Interviewer: A methionine juts from a helix of our target, an HPt domain-containing protein from Planctomycetota, and a nanobody gathers around it. Each chain is numbered sequentially, without an antibody numbering scheme.

The target is: MEFNINPNHQQQPTNRLVSTYSGDPEIHDLVVEFVREMPHRVRLANEAFMRGDRLRLQFWAHQMHGGAGGYGFLEISKKAAILEKTISTNQPLENIFQALLVVTNLCERASAN

The starting nanobody is: QVQLVESGGGSVQAGGSLRLSCAASGVTFPPYIMGWFRQAPGKQREFVAAINEDGDIAYYADSVKGRFTITRDNAKNTMYLQMDSLKPEDTAVYYCNARVQLSERRSGTYWGQGTQVTVSS

How does it sit?

Designer: Its I33, A50, N52 and Y59 surround that methionine, the target's M50. Framework residues F37, F47 and W111 cover the target's F97 and L101, while binder E53 forms a salt bridge with target R43. All structures and binding effects here come from computational prediction, with no laboratory measurement behind them. Each mutant is compared with the incumbent, the best design so far.

Interviewer: What does T109N do, in CDR3?

Designer: It ranks far worse. The threonine hydrogen-bonds to the target's E108 through both backbone and side chain, whereas the mutant has no reliable pose. Asparagine can donate hydrogen bonds too, so threonine's exact geometry may matter.

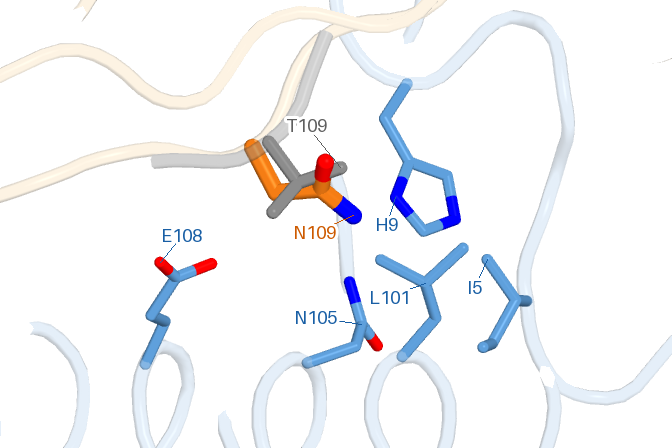
T109N near target L101, N105 and E108, with the old side chain gray, the new one orange and target residues blue. Throughout, dashed lines are the polar contacts of just the one model drawn; the description keeps to bonds found in a majority of the models.

Interviewer: And S107V, in the same loop?

Designer: Predicted binding is improved. Serine touches the target's P39, while valine also reaches V42 and E108, plausibly because its methyl groups suit the nonpolar proline and valine. Binder Q101 gains a hydrogen bond to target R43, though Y32 loses its bond to target N46 and W111 leaves target I5. This becomes the incumbent.

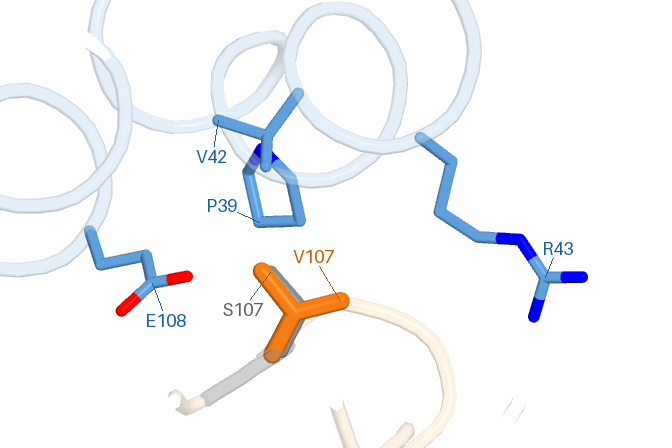
S107V with target P39, V42, R43 and E108.

Interviewer: What about N52G in CDR2 together with R99T in CDR3?

Designer: The modelled interface deteriorates sharply. In the incumbent, N52 only grazes the target's M50, and R99 lies against its N46 and F97. With both shortened, the nanobody cannot be placed with confidence. Neither substitution can be blamed individually.

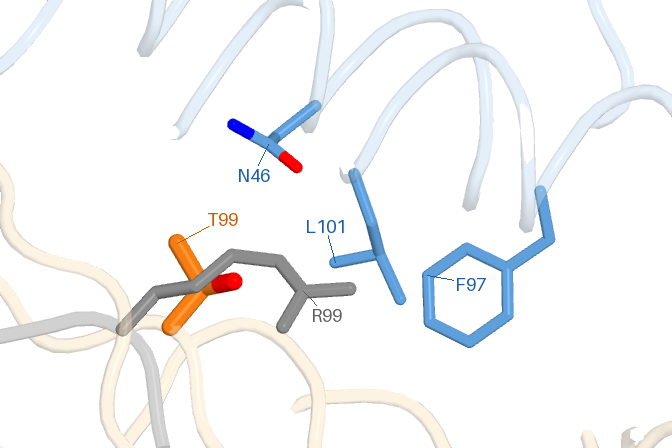
R99T with target N46, F97 and L101.

Interviewer: How does Y59M fare, in CDR2?

Designer: It ranks better and is carried forward. Tyrosine rests on the target's F49, M50 and L93 and hydrogen-bonds to the backbone of G52. Methionine gives up that bond but keeps the hydrophobic partners, which a flexible side chain may fit more comfortably. Elsewhere, binder R99 slips off target N46.

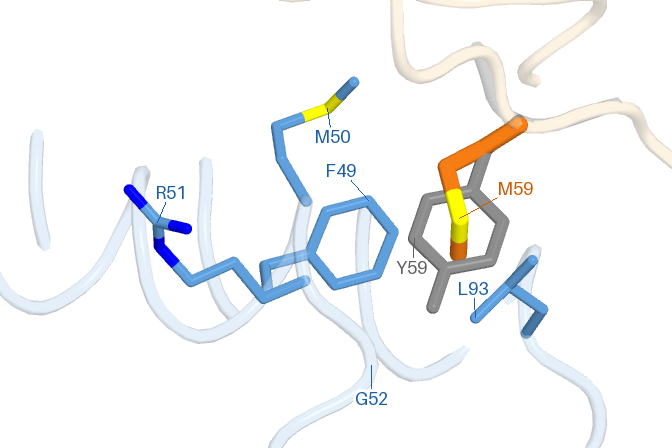
Y59M with target F49, M50, R51, G52 and L93.

Interviewer: R105D reverses a charge in CDR3. What follows?

Designer: Predicted binding is essentially unchanged, so the incumbent stays. Arginine sits near the target's R36, a like charge. Aspartate removes that pairing but makes no salt bridge, merely brushing target P39, while binder R99 returns to target N46. The apparent repulsion probably costs little.

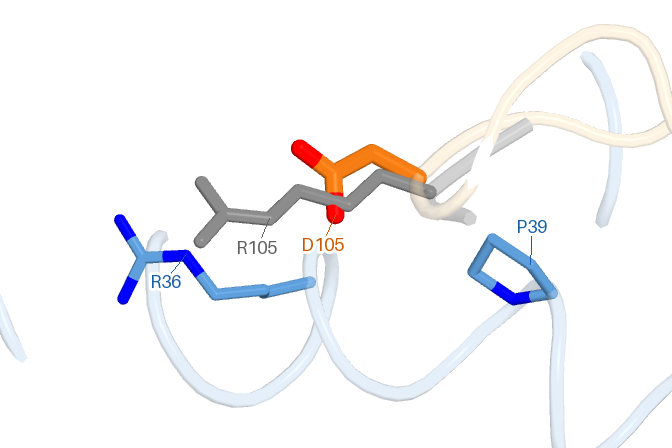
R105D with target R36 and P39.

Interviewer: What about an aromatic ring in CDR3, with T109Y?

Designer: That is predicted to bind far worse. Threonine's hydrogen bonds to the target's E108 give way to an uncertain pose. Tyrosine has a hydroxyl as well, but presumably holds it much too far from the backbone to do the same job.

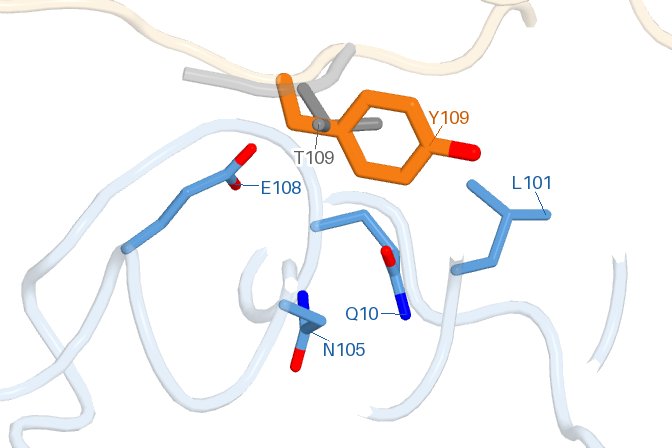
T109Y laid onto the incumbent's pose, with target Q10, L101, N105 and E108.

Interviewer: And I51Y, in CDR2?

Designer: It ranks worse. Either residue makes only glancing contact with the target's M50, so the ring adds little. Binder R99 regains target N46, but binder E46 comes near the like-charged target E94. This position usually faces into the nanobody, so tyrosine might disturb the fold, though the contacts don't settle it.

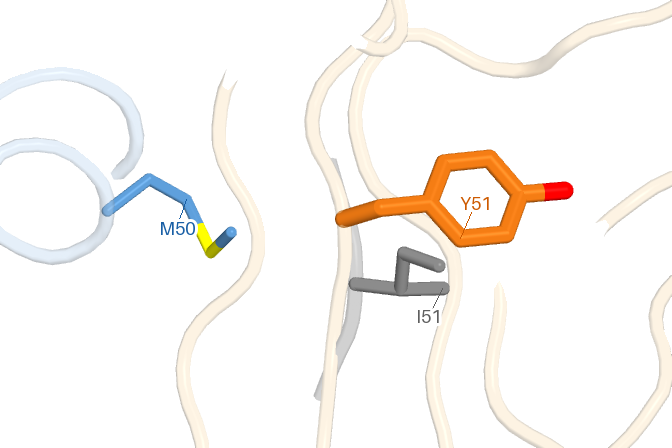
I51Y beside target M50.

Interviewer: T109V keeps threonine's shape in CDR3. How does it do?

Designer: Predicted binding is greatly reduced. Valine replaces the hydroxyl with a methyl, and the hydrogen bonds to the target's E108 vanish, leaving faint contact with N105 and E108. Binder V107 also loses target V42. Together with the asparagine and tyrosine mutants, this suggests the position needs a hydroxyl held close to the backbone.

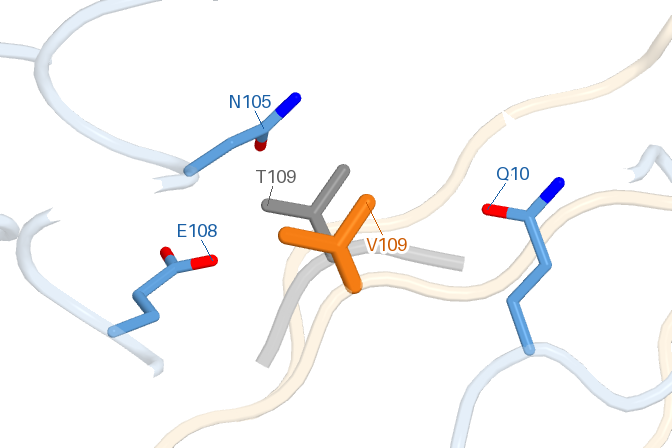
T109V with target Q10, N105 and E108.

Interviewer: What happens with R99F, at the base of CDR3?

Designer: The mutant ranks far worse. In this incumbent, arginine hydrogen-bonds to the target's N46. Phenylalanine lies against N46, F97 and L101, which looks attractive, but it cannot make that bond. Binder Q101 also loses its bond to target R43, and binder E46 approaches target E94. The added hydrophobic contact apparently fails to repay those polar costs.

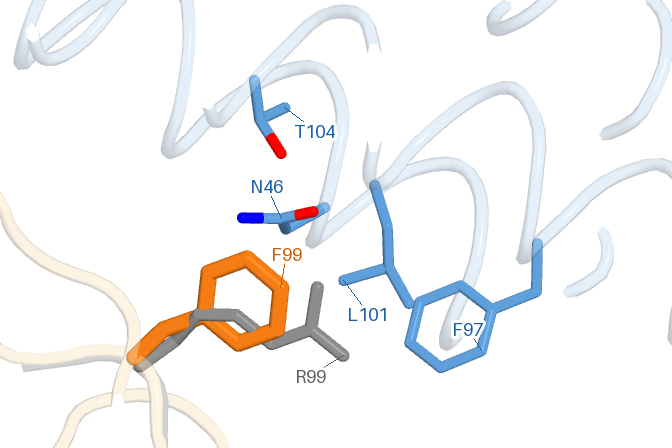
R99F with target N46, F97, L101 and T104.

Interviewer: And V107P, further along CDR3?

Designer: It is predicted to diminish binding considerably. Valine covers the target's P39 and V42; proline keeps P39 but trades V42 for E108. Binder T109 loses its backbone bond to target E108, and Q101 its bond to target R43, suggesting that proline bends the loop out of position. Binder R45 and Y95 newly touch target P7, while binder E46 again nears target E94.

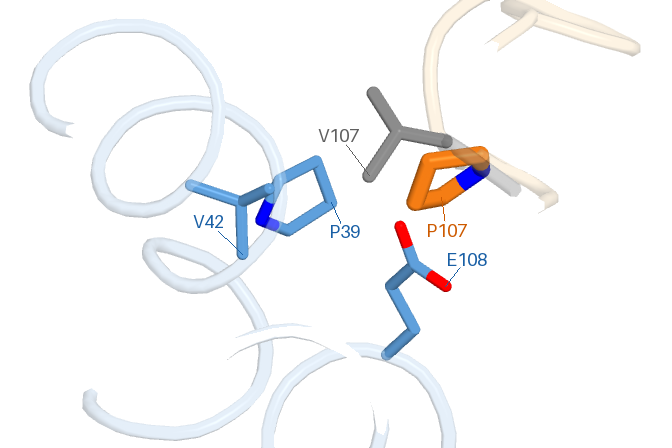
V107P with target P39, V42 and E108.

Interviewer: What about its neighbour, with G108P?

Designer: The modelled interface deteriorates severely. The binder's glycine hardly meets the target's E108, yet with proline no dependable pose emerges. Glycine may allow a backbone conformation that proline's ring forbids, right between the binder's V107 and T109.

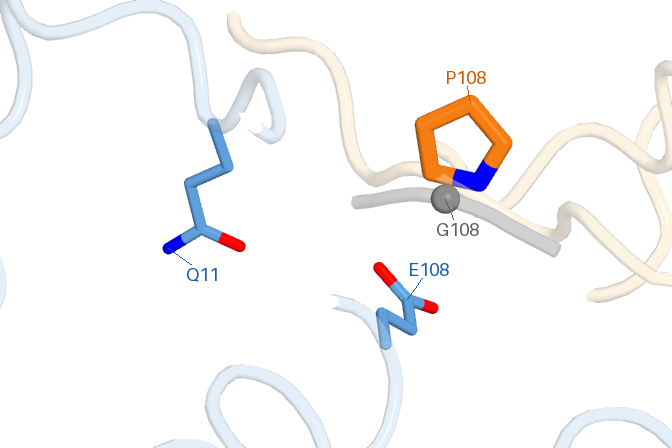
G108P with target Q11 and E108.

Interviewer: How does A50Y do, at the start of CDR2?

Designer: It ranks far worse. The binder's alanine sits against the target's M50. Tyrosine keeps that contact and adds target F97, and binder R99 settles against target N46. Those gains don't explain the result; perhaps the ring crowds a space suited to a methyl group.

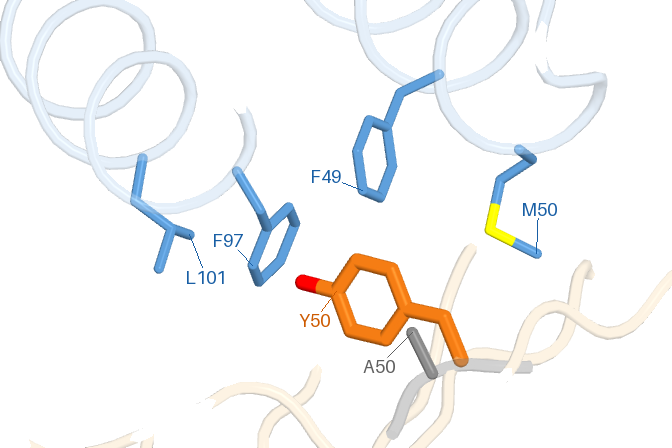
A50Y with target F49, M50, F97 and L101.

Interviewer: And R99L, in CDR3?

Designer: Predicted binding drops steeply. Arginine's hydrogen bond to the target's N46 is gone, and the pose becomes uncertain. Leucine and phenylalanine both lack a polar, charged tip, which I infer matters here despite the hydrophobic target residues nearby.

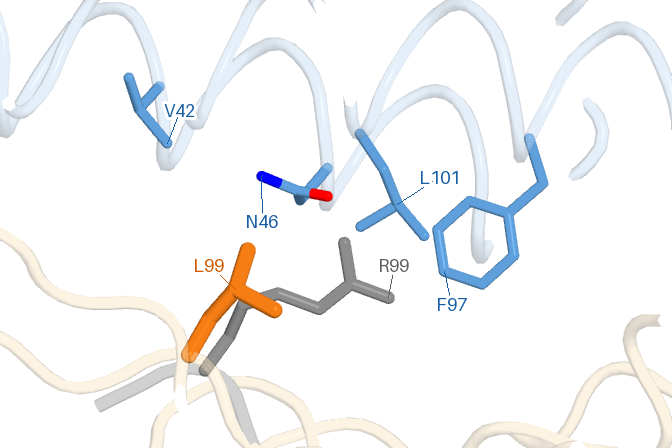
R99L with target V42, N46, F97 and L101.

Interviewer: What does M59W bring to CDR2?

Designer: A far worse ranking. Methionine nestles among the target's F49, M50 and L93, whereas the tryptophan mutant finds no convincing placement. Tyrosine is accommodated in the starting design, so the likely problem is the greater width of tryptophan's fused rings.

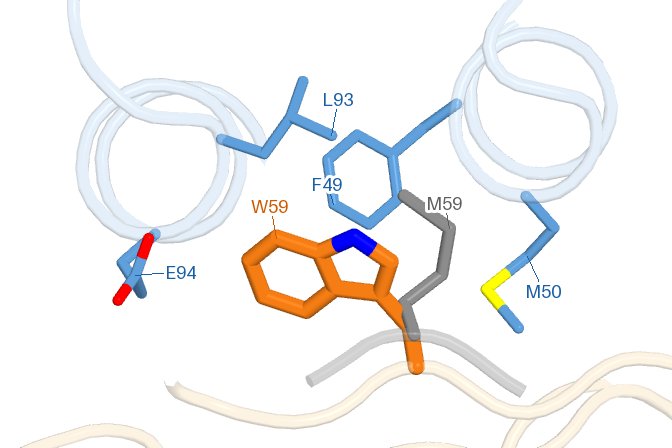
M59W with target F49, M50, L93 and E94.

Interviewer: What about I57F in CDR2 with Y110L in CDR3?

Designer: The pair is predicted to bind much worse. Isoleucine touches the target's M50, and phenylalanine touches both M50 and R51. Meanwhile, tyrosine's contact with target Q11 disappears with leucine, and binder Y95 picks up target P7. Either the added ring or the removed one could be responsible.

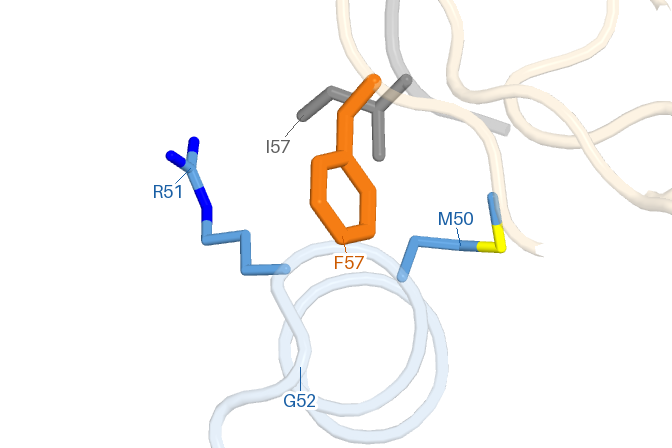
I57F with target M50, R51 and G52.

Interviewer: And G108I, in CDR3?

Designer: It ranks worse, though less drastically than proline. Where glycine skims the target's E108, isoleucine reaches its P13. Binder Y32 gains a hydrogen bond to target N46, and the backbone of R45 gains one to target Q98. These gains leave the decline unexplained, but both replacements restrict the backbone, consistent with a need for glycine's freedom.

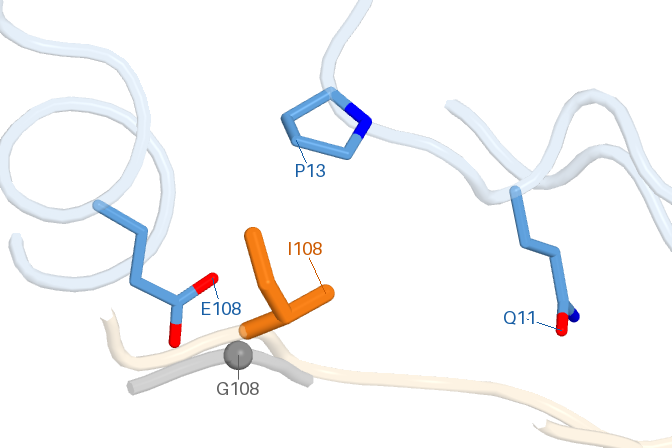
G108I with target Q11, P13 and E108.

Interviewer: How does R99K fare, in the same loop?

Designer: The modelled interface improves, and this becomes the incumbent. Lysine lies against the target's N46 without arginine's hydrogen bond, and binder W111 loses target L101. The contacts offer no clear reason for the gain, but that particular bond is evidently dispensable. What lysine and arginine share, and leucine and phenylalanine lack, is a long flexible chain ending in a positive charge.

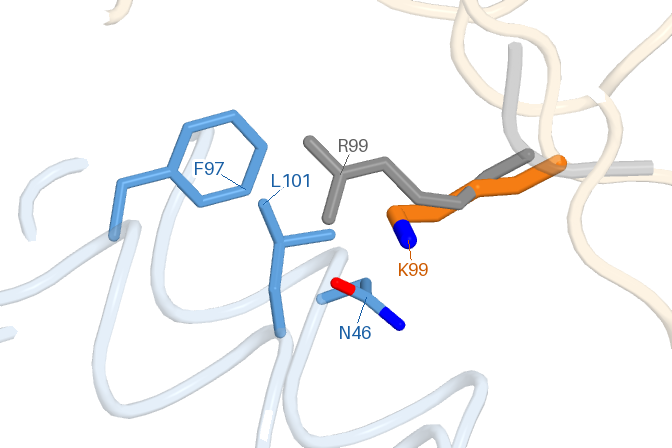
R99K with target N46, F97 and L101.

Interviewer: And L102H with R106Y, both in CDR3?

Designer: Together they are predicted to boost binding, and both are kept. Leucine has no consistent partner, and histidine only brushes the target's Q10. Arginine scarcely reaches target P39, whereas tyrosine lies along the target's loop from H9 to P13, hydrogen-bonding to H9 and the backbone of Q12. A broad ring with a polar tip plausibly suits that polar stretch. The pose also shifts, with binder I57 now against target M50 and W111 back on target L101. Tyrosine makes the more visible contribution, but neither substitution is examined alone.

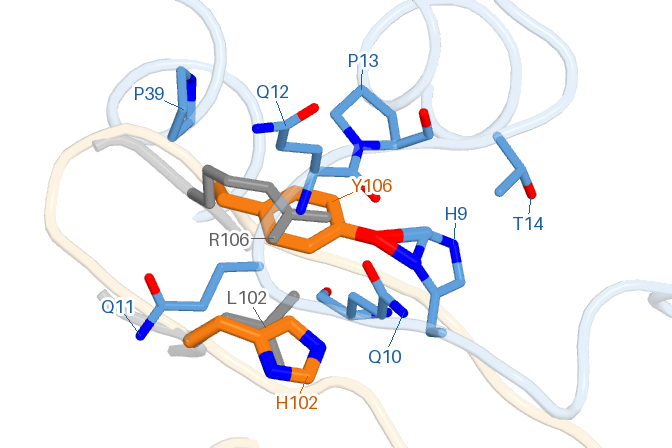
R106Y and L102H with target H9 through T14, and P39.

Interviewer: Which design comes out best overall?

Designer: That one, carrying Y59M, R99K, L102H, R106Y and S107V. It ranks far better than the start, and its interface is predicted with confidence.

Its sequence is: QVQLVESGGGSVQAGGSLRLSCAASGVTFPPYIMGWFRQAPGKQREFVAAINEDGDIAMYADSVKGRFTITRDNAKNTMYLQMDSLKPEDTAVYYCNAKVQHSERYVGTYWGQGTQVTVSS

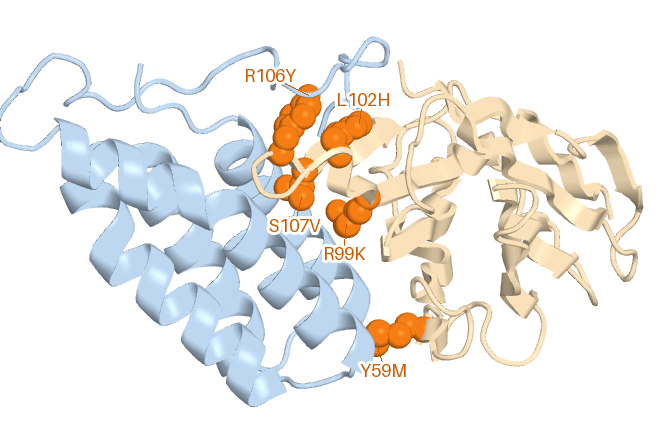
The whole final complex, with the target pale blue, the binder pale orange and side chains that differ from the start as orange spheres.

Interviewer: So what does this target want from a binder?

Designer: The predictions favor a fitted hydrophobic centre. The binder's I33, small A50, I57 and flexible M59 surround the target's M50, while F37, F47 and W111 cover its F97 and L101. Around that centre, binder E53 and Q101 offer polar partners to target R43, and position 99 does best with a long, positive side chain beside target N46, preferably lysine.

Further along CDR3, they favor valine at 107 against target P39 and V42, glycine at 108, and threonine at 109 to hydrogen-bond with target E108. Tyrosine at 106, accompanied by histidine at 102, extends the interface onto the target's H9 to P13 loop, while the charge at binder position 105 seems to matter little.

They argue against tyrosine at binder positions 50 and 51, tryptophan at 59, leucine or phenylalanine at 99, proline at 107 or 108, and giving up threonine at 109. On this surface, touching more of the target does not by itself improve predicted binding.